The target is a phosphotransferase system EIIB component type 2/3 domain-containing protein from Clostridiaceae.

Target sequence: MYPKILLAAAAAEREGNMAEGKLILCVCGAGINTSLNAKNKISEYLASKGRSDVQVIHAMIGDIGPYKGRSNMVIVWMTQMDESYGAPGFKGLPFMIGSKKAKEELAGKIVEKLDEISVS

Starting nanobody sequence: QVQLVESGGGVVQAGGSLRLSCAASGSDSSIDFAAWYRQAPGNVRRLVAAINLDDGRTNYEDSVRGRFTISRDNAENTVSLQMNSLKPEDTAIYYCNVYTPESVMLWMTDSWGQGTQVTVSS

Computed backbone of the complex, before any changes:
Amino acid sequence: MYPKILLAAAAAEREGNMAEGKLILCVCGAGINTSLNAKNKISEYLASKGRSDVQVIHAMIGDIGPYKGRSNMVIVWMTQMDESYGAPGFKGLPFMIGSKKAKEELAGKIVEKLDEISVS
Amino acid sequence: QVQLVESGGGVVQAGGSLRLSCAASGSDSSIDFAAWYRQAPGNVRRLVAAINLDDGRTNYEDSVRGRFTISRDNAENTVSLQMNSLKPEDTAIYYCNVYTPESVMLWMTDSWGQGTQVTVSS
């Protein structure tokens, strides 16, 4: 019991510092422009708030398997959400067709959710 | 809760046209966005077209740009997808959805209609 508990705590701490840093994953189904647009808008928001502790990336839906099971992650779906994926997600449509205010509000909610689920 | 009914699908030859309609019913006052998705066999639903109902801004998947037009019918409070120059690769079940600010910002499961089948033969 003692080594198992210590190993689990050490693994959680390492993942929080290295592999489980705060991540926002923007996902599109075809073409990368929609997820890249969302990534760019969220990155602009983070910079405006002085947040350097959040990584933002974009990917096509066929490439997101390696991120499955990651903690400290929120997904922004530019296509249909995949509930079986298991990470908290947002619909990213406002980043494509929303007002500047709508985009900033969505980015704020995404970061708020990420902070809520990230205990470290 | 919004209920969605898609219609207008069918079988059409390549180069033909179809017009899909999305009837949204339910309570909420303010729908900000509407979108059409499609799902081919073995794939997830993918965004095809979207419209901001406030200012009319639109966005299209690259493969349909210039061939498909999303629009709002002012008289009927419906959203339509005009599909021209149809190709066999457009064969799919087409779904619409509509979004309020709350439904866009919630990470809850989407509610979907039954969809409407579009089949494009050569």
């Amino acid at each position: 019991m003692y080594p198992k508990i210590l190993l689990a705590a050490a693994a959680a701490e390492r993942e929080g510092n290295m592999a489980e840093g705060k991540l926002i994953l923007c996902v599109c189904g075809a073409g990368i422009n929609t997820s890249l647009n969302a990534k760019n808008k969220i990155s602009e928001y983070l910079a405006s708030k002085g947040r350097s502790d959040v990584q933002v990336i974009h990917a096509m839906i066929g490439d997101i398997g390696p991120y499955k099971g990651r903690s400290n992650m929120v997904i922004v779906w530019m296509t249909q959400m995949d509930e079986s994926y298991g990470a908290p997600g947002f619909k990213g449509l406002p980043f494509m067709i929303g007002s500047k205010k709508a985009k900033e509000e969505l980015a704020g909610k995404i970061v708020e959710k990420l902070d809520e689920i990230s205990v470290s | 809760q919004v209920q969605l009914v898609e219609s207008g699908g069918g079988v059409v030859q390549a180069g033909g046209s179809l017009r899909l309609s999305c009837a949204a019913s339910g309570s909420d006052s303010s729908i900000d966005f509407a979108a059409w998705y499609r799902q081919a066999p073995g794939n997830v639903r993918r965004l095809v077209a979207a419209i901001n109902l406030d200012d009319g801004r639109t966005n299209y998947e690259d493969s349909v740009r210039g061939r498909f037009t999303i629009s709002r019918d002012n008289a009927e409070n419906t959203v339509s997808l005009q599909m021209n120059s149809l190709k066999p690769e457009d064969t799919a079940i087409y779904y619409c959805n509509v979004y309020t600010p709350e439904s866009v910002m919630l990470w809850m499961t989407d509610s979907w209609g039954q969809g409407t089948q579009v089949t494009v033969s050569s």

Every structure and binding outcome here is predicted by computation, and none is measured in an experiment.

Is a binder variant with arginine 57 to proline, tryptophan 107 to phenylalanine and aspartate 110 to glutamate predicted to improve on the starting design? Arg57 hydrogen-bonds to the backbone of target Gly98, Trp107 rests against target Pro88 and Lys113, and Asp110 forms a salt bridge with target Lys91.

Result: No, a predicted step backward. The variant cannot be placed reliably on the target, and no single substitution can be blamed.

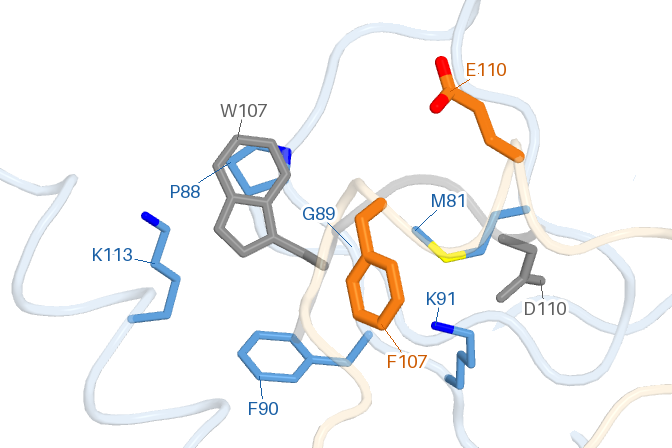
Tryptophan 107 to phenylalanine and aspartate 110 to glutamate, overlaid on the earlier pose near target Pro88, Lys91 and Lys113, with old side chains gray, new ones orange and target residues blue. Dashes in these pictures mark polar contacts in a single prediction; the text follows the consensus of the predictions, so the two can differ.

How does phenylalanine 33 to alanine compare with the running best? This CDR1 ring lies against target Leu93, Pro94, Ile97 and Gly98.

Result: It probably underperforms. No dependable binding mode emerges, plausibly because a methyl group covers too little of this hydrophobic patch.

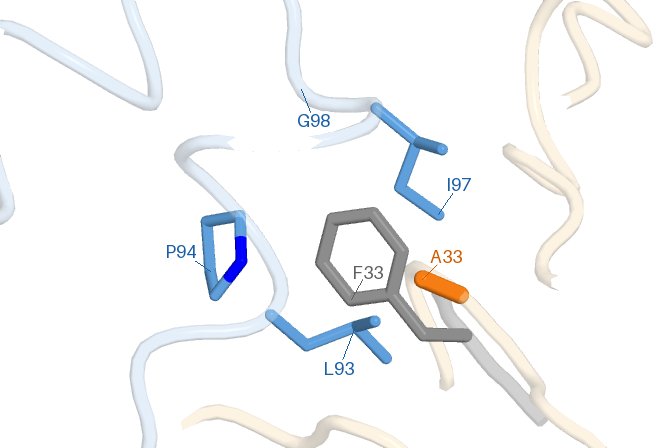
Phenylalanine 33 to alanine, beside target Leu93, Pro94, Ile97 and Gly98.

What's the likely effect of tyrosine 99 to alanine? Tyr99, in CDR3, contacts target Lys91 and Leu93.

Result: Likely a loss in predicted binding. The variant's placement is uncertain, but the ring may supply useful nonpolar contact with the leucine and the lysine's hydrocarbon stem.

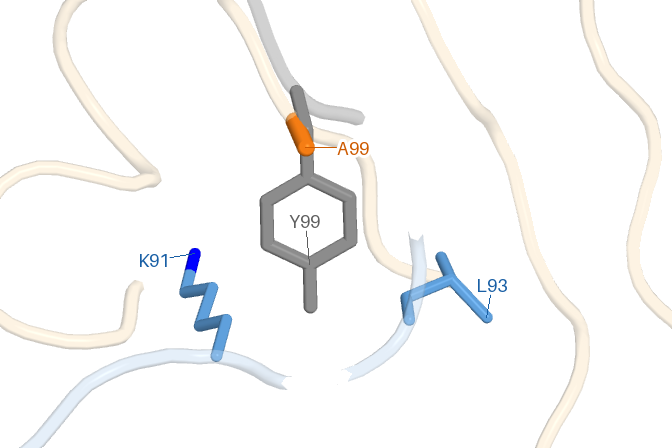
Tyrosine 99 to alanine, beside target Lys91 and Leu93.

If we change arginine 57 to tyrosine, what happens to predicted affinity? This CDR2 arginine bonds to the backbone of target Gly98 but sits near another positive charge, target Lys103.

Result: Predicted affinity is about the same, and the starting design remains the running best. Tyr57 leans on target Ile97, so nonpolar contact and relief from repulsion may offset the lost hydrogen bond.

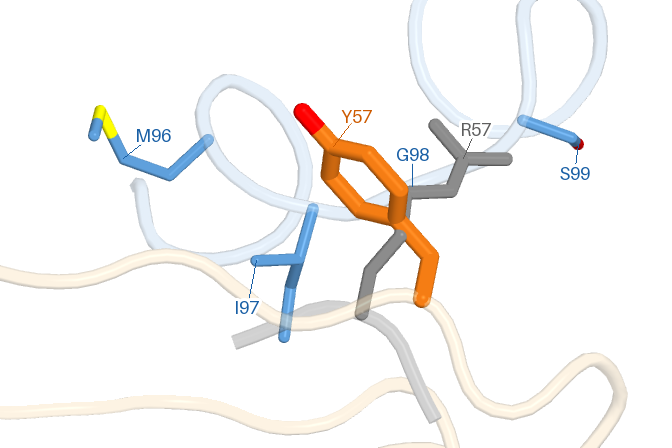
Arginine 57 to tyrosine, beside target Ile97 and Gly98.

Verdict on alanine 35 to leucine, alanine 50 to leucine and tyrosine 99 to methionine? Ala35 in CDR1 grazes target Leu93, Ala50 in CDR2 meets target Leu93 and Ile97, and Tyr99 contacts target Lys91 and Leu93.

Result: Predicted to be detrimental, with no trustworthy pose. The larger side chains may crowd target Leu93, or the missing ring may matter more.

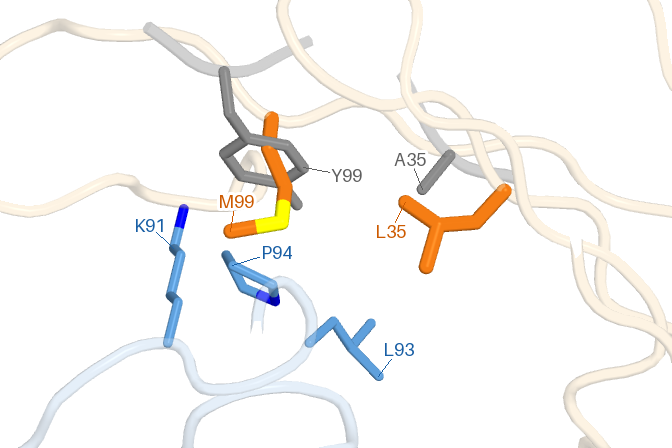
Tyrosine 99 to methionine and alanine 35 to leucine, beside target Lys91, Leu93 and Pro94.

Is alanine 50 to isoleucine, on its own, predicted to improve on the running best? The alanine's methyl group sits against target Leu93 and Ile97.

Result: No, a predicted step backward. The binder finds no convincing placement. Since alanine already reaches the target, a branched side chain may lack room.

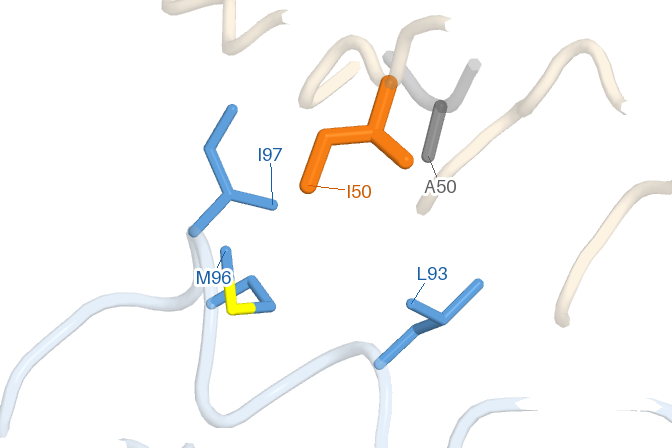
Alanine 50 to isoleucine, beside target Leu93, Met96 and Ile97.

How does phenylalanine 33 to leucine compare with the running best? The ring covers target Leu93, Pro94, Ile97 and Gly98.

Result: It probably outperforms the starting design and becomes the running best. Leu33 keeps the same partners. Binder Ala35 now presses on target Leu93, while Arg57 gains a bond to the backbone of target Ile97 and is no longer near target Lys103. Binder Ala50 loses target Leu93, and Trp107 loses target Pro88. Leucine seems large enough to cover the patch, unlike alanine, and may fit it better than a flat ring.

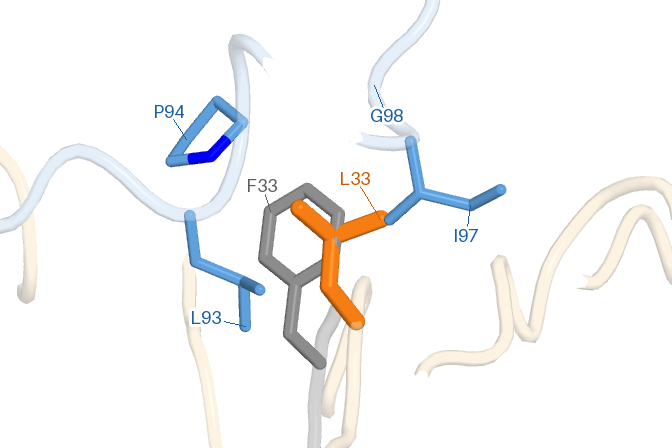
Phenylalanine 33 to leucine, beside target Leu93, Pro94, Ile97 and Gly98.

What's the likely effect of valine 98 to tyrosine? This CDR3 valine hydrogen-bonds through its backbone to target Lys91.

Result: Likely a loss in predicted binding. Tyr98 only brushes that lysine. Binder Leu33 loses target Gly98 and Asp110 loses target Met81, although Asn59 gains a bond to the backbone of target Met96. The bulky ring may shift the loop, which would explain how a side-chain change breaks a backbone bond.

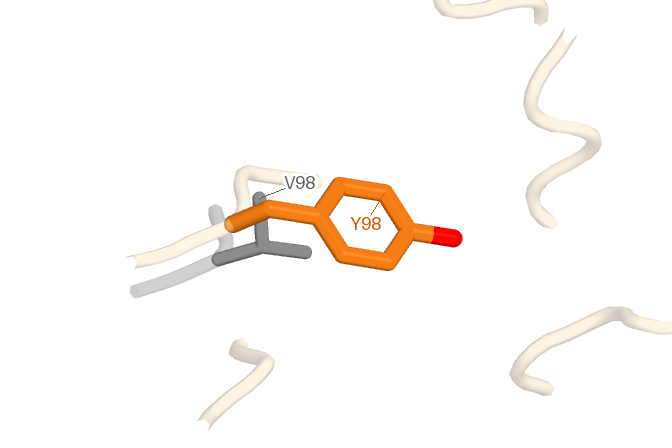
Valine 98 to tyrosine, with no target residue close enough to draw.

If we change isoleucine 51 to leucine, arginine 57 to tyrosine and serine 103 to glycine, what happens to predicted affinity? Ile51 in CDR2 skims target Ile97, and Ser103 in CDR3 skims target Lys91. Arg57 lies against target Ile97 and bonds to the target backbone there and at Gly98.

Result: Predicted affinity falls. Tyr57 keeps the packing without the hydrogen bonds, Leu51 remains marginal, Gly103 makes no lasting contact, and Leu33 loses target Gly98. The missing bonds may contribute, though tyrosine alone is tolerated in the starting design.

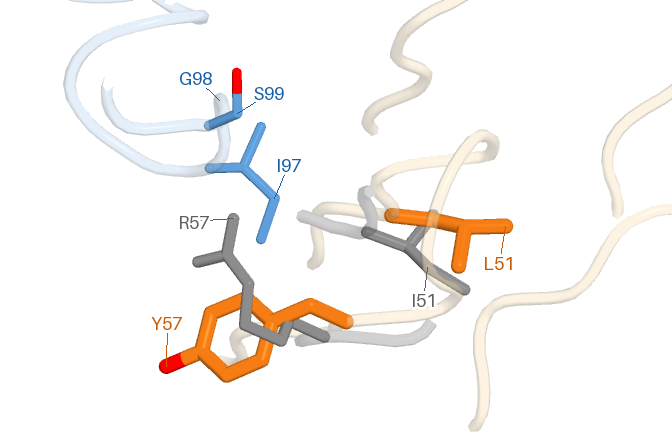
Arginine 57 to tyrosine and isoleucine 51 to leucine, beside target Ile97 and Gly98.

Verdict on asparagine 97 to tyrosine, tyrosine 99 to asparagine and aspartate 110 to glycine, all in CDR3? Asn97 hydrogen-bonds to target Lys91, and Tyr99 now rests on target Pro94. Asp110 pairs with target Lys91 and both touches and hydrogen-bonds to target Met81.

Result: Predicted to be detrimental. Tyr97 lies against target Lys91 and Leu93, but Asn99 makes only glancing contact and Gly110 disengages. The new packing apparently cannot make up for the combined losses.

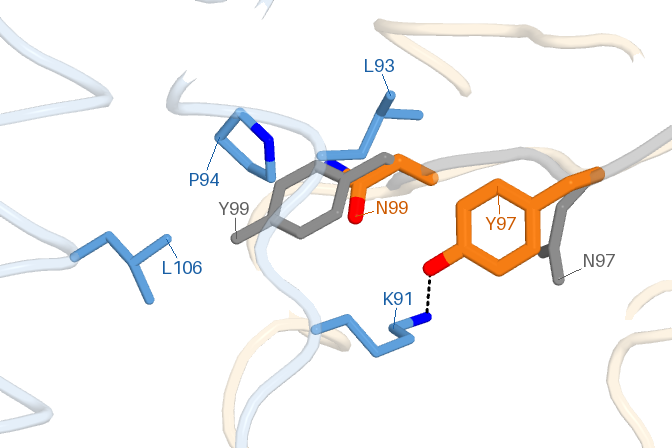
Tyrosine 99 to asparagine and asparagine 97 to tyrosine, beside target Lys91, Leu93 and Pro94.

Is a variant with leucine 33 to arginine, valine 104 to aspartate and aspartate 110 to asparagine predicted to be an improvement? Leu33 covers the patch around target Leu93 and Ile97, Val104 in CDR3 grazes target Phe90, and Asp110 engages target Met81 and Lys91.

Result: No, a large predicted step backward, with no reliable pose. Burying arginine's charge against hydrophobic residues is a plausible cause, though this variant does not isolate it.

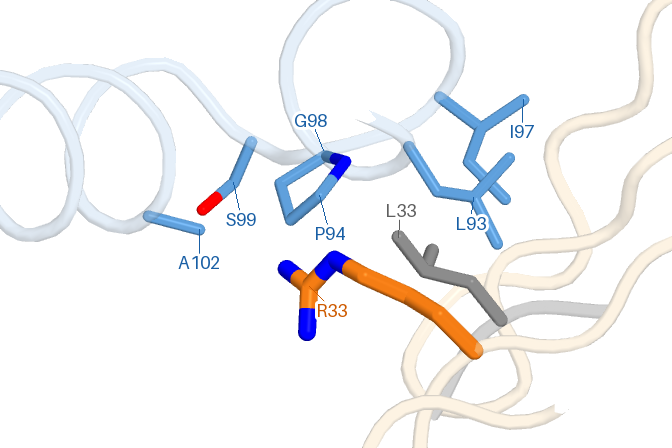
Leucine 33 to arginine, beside target Leu93, Pro94 and Ile97.

How does a variant with leucine 33 to isoleucine, alanine 50 to valine and tyrosine 99 to arginine compare with the running best? Leu33 and Ala50 share target Ile97, while Leu33 and Tyr99 share target Pro94.

Result: It probably underperforms by a wide margin, and its placement is unresolved. Isoleucine and valine branch close to the backbone and may fit poorly, while arginine could repel target Lys91.

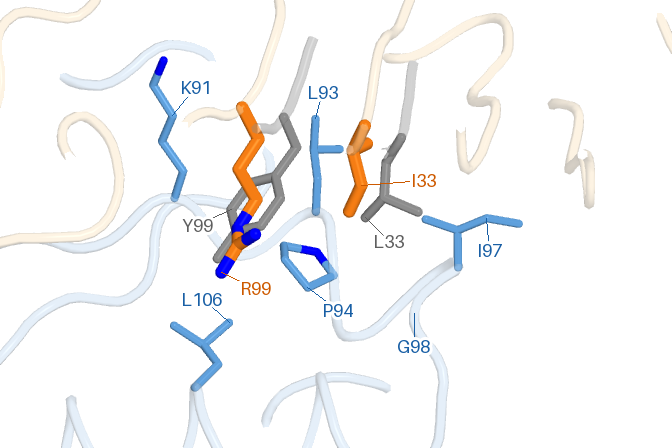
Leucine 33 to isoleucine and tyrosine 99 to arginine, beside target Lys91, Pro94 and Ile97.

What's the likely effect of leucine 33 to alanine, leucine 106 to glycine and threonine 109 to glycine? Leu33 sits on the hydrophobic patch. In the binder's CDR3, Leu106 brushes target Met81 and Gly89, and Thr109 brushes target Met81 and Glu83.

Result: Likely a loss in predicted binding. Gly106 gains a backbone bond with target Gly89, but Gly109 has no steady partner and Ala33 hardly reaches target Leu93 and Ile97. Poor coverage of the patch would fit the earlier result for alanine alone.

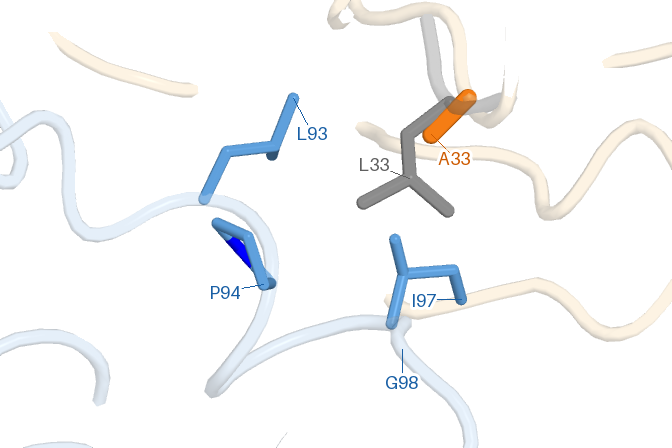
Leucine 33 to alanine, beside target Leu93, Pro94 and Ile97.

If we change leucine 33 to proline, threonine 58 to lysine and valine 98 to phenylalanine, what happens to predicted affinity? Leu33 covers the same patch, Thr58 in CDR2 skims target Ile97, and the Val98 backbone bonds to target Lys91.

Result: Predicted affinity falls sharply, and no credible complex emerges. Proline may distort CDR1, and phenylalanine may disturb CDR3 as tyrosine seems to at that position.

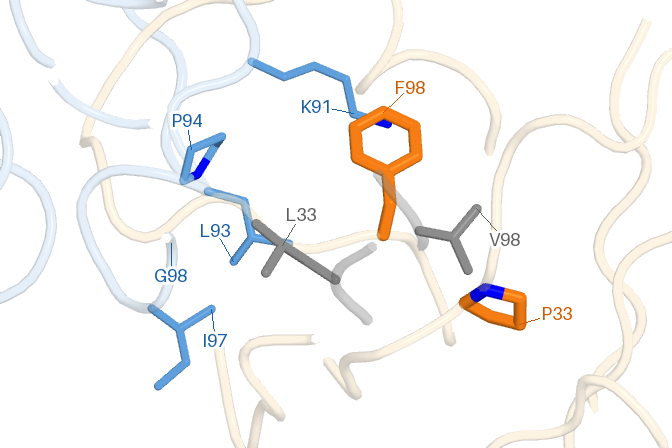
Leucine 33 to proline and valine 98 to phenylalanine, overlaid on the earlier pose near target Lys91, Leu93 and Ile97.

Verdict on serine 103 to glutamate, leucine 106 to glycine and aspartate 110 to tyrosine? Binder Ser103 lightly touches target Lys91, binder Leu106 grazes target Met81 and Gly89, and Asp110 engages target Met81 and Lys91.

Result: Predicted to be detrimental. Glu103 takes over the salt bridge to target Lys91, while Gly106 and Tyr110 make only faint contacts. Relocating the charge pair seems insufficient, but the contacts do not single out a cause.

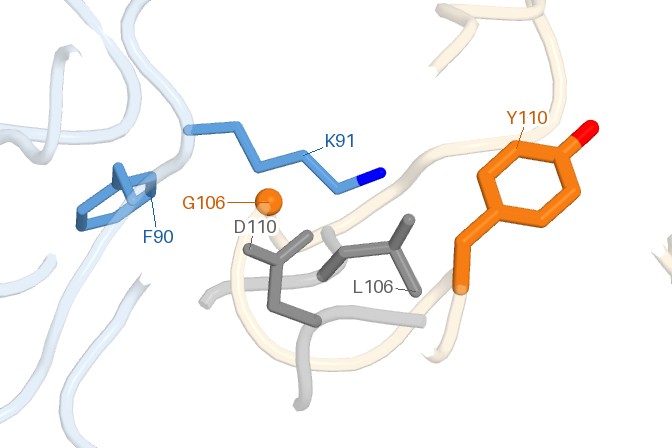
Aspartate 110 to tyrosine and leucine 106 to glycine near target Phe90 and Lys91, with the old binder overlaid on the new pose.

Is arginine 57 to lysine predicted to improve on the running best? Arg57 lies along target Ile97 and bonds to the backbone of target Ile97 and Gly98.

Result: No, a predicted step backward. Lys57 loses those bonds and scarcely meets target Ile97. Contact seems to matter more than charge here, since uncharged tyrosine, which lies against that isoleucine, is tolerated in the starting design.

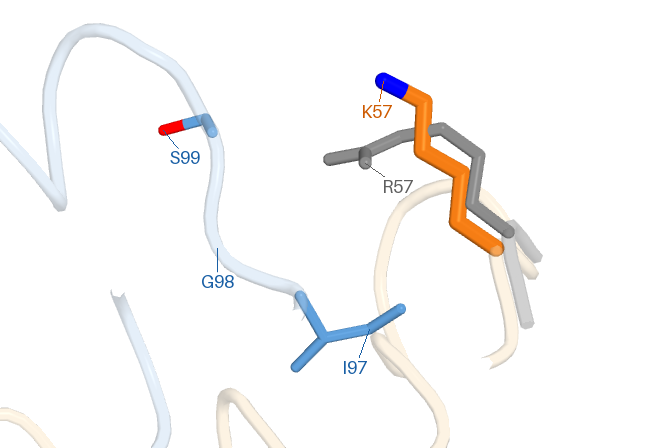
Arginine 57 to lysine, beside target Ile97, Gly98 and Ser99.

How does a variant with tryptophan 107 to proline, threonine 109 to glycine and aspartate 110 to leucine compare with the running best? In CDR3, Trp107 rests on target Phe90 and Lys113, Thr109 skims target Met81 and Glu83, and Asp110 holds target Met81 and Lys91.

Result: It probably outperforms the running best and takes its place. Pro107 merely grazes target Gly89, Gly109 has no stable contact, and Leu110 brushes target Lys91 without a salt bridge. In the binder's framework, however, Tyr37 gains target Met81, and Val44 gains target Gln80 and Asp82, while Ala35, Arg45 and Ala50 give up contacts. A reshaped CDR3 may let the framework settle differently, though no one substitution can be credited.

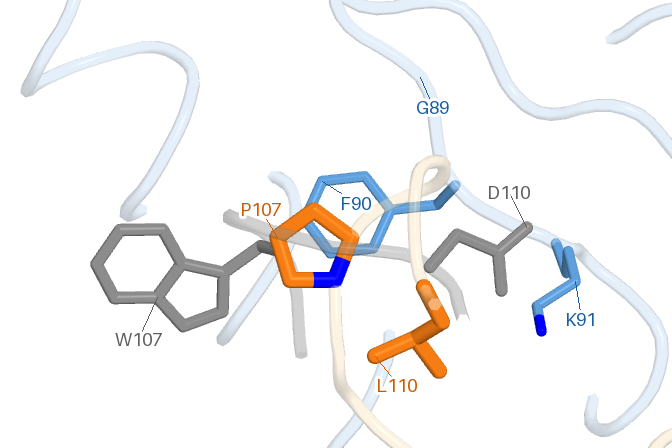
Aspartate 110 to leucine and tryptophan 107 to proline near target Gly89, Phe90 and Lys91, with the old binder overlaid on the new pose.

What's the likely effect of asparagine 59 to leucine, valine 104 to proline and proline 107 to glutamate? Asn59 in CDR2 lightly touches target Met96 and Ile97, Val104 grazes the target's Pro94 and Leu106, and Pro107 skims target Gly89.

Result: Likely a gain in predicted binding, and all three are kept. Leu59 nestles against target Met96 and Ile97. Pro104 meets target Phe90 and forms a backbone-to-backbone bond with target Lys91, while Glu107 has no steady partner. Binder Met105 trades target Lys109 for target Pro88, Phe90 and Lys113, and Met108 releases target Trp77 and Gly89. Added hydrophobic contact and a stiffer loop may both help.

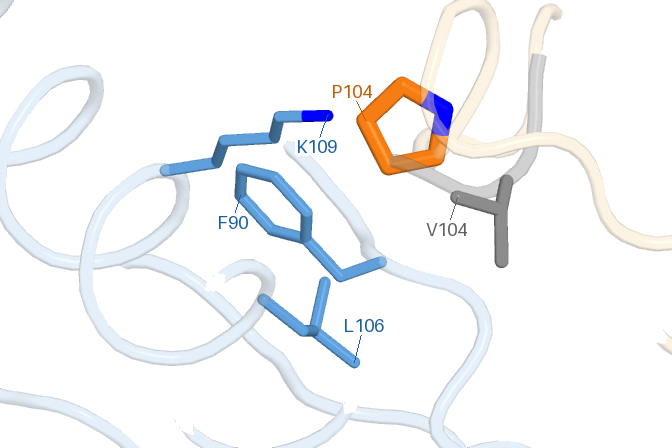
Valine 104 to proline near target Phe90, Leu106 and Lys109, with the old binder overlaid on the new pose.

This variant is the best overall and is predicted to bind far better than the start. It carries Leu33, Leu59, Pro104, Glu107, Gly109 and Leu110.

Final sequence: QVQLVESGGGVVQAGGSLRLSCAASGSDSSIDLAAWYRQAPGNVRRLVAAINLDDGRTLYEDSVRGRFTISRDNAENTVSLQMNSLKPEDTAIYYCNVYTPESPMLEMGLSWGQGTQVTVSS

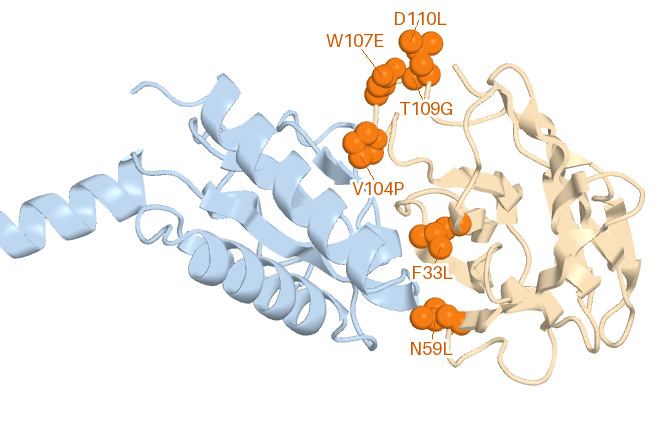
The final complex, with the target pale blue, the binder pale orange and side chains that differ from the start as orange spheres.

So what does this target want from a binder? The predictions favor well-fitted nonpolar cover over target Leu93, Pro94, Met96 and Ile97. On the binder, that means leucine at 33, the only gain traced to a single substitution, with a small alanine at 50, tyrosine at 99 and probably leucine at 59. At the patch's edge, they prefer arginine to lysine at binder position 57, where it bonds to the target backbone.

Along target Gly89 to Lys91, they favor a CDR3 that offers hydrogen bonds from Asn97 and the backbones of Val98, Pro104 and Leu106, with nonpolar contact from positions 104 to 106. Framework residues Tyr37, Val44 to Leu47 and Trp112 complete the modelled interface around target Thr79 to Glu83. Binder Trp107 and the Asp110 salt bridge appear dispensable in a suitable loop.

The predictions disfavor alanine at binder positions 33 or 99, isoleucine at 50 and tyrosine at 98. Arginine, isoleucine and proline at 33 also look risky, although each appears only alongside other substitutions.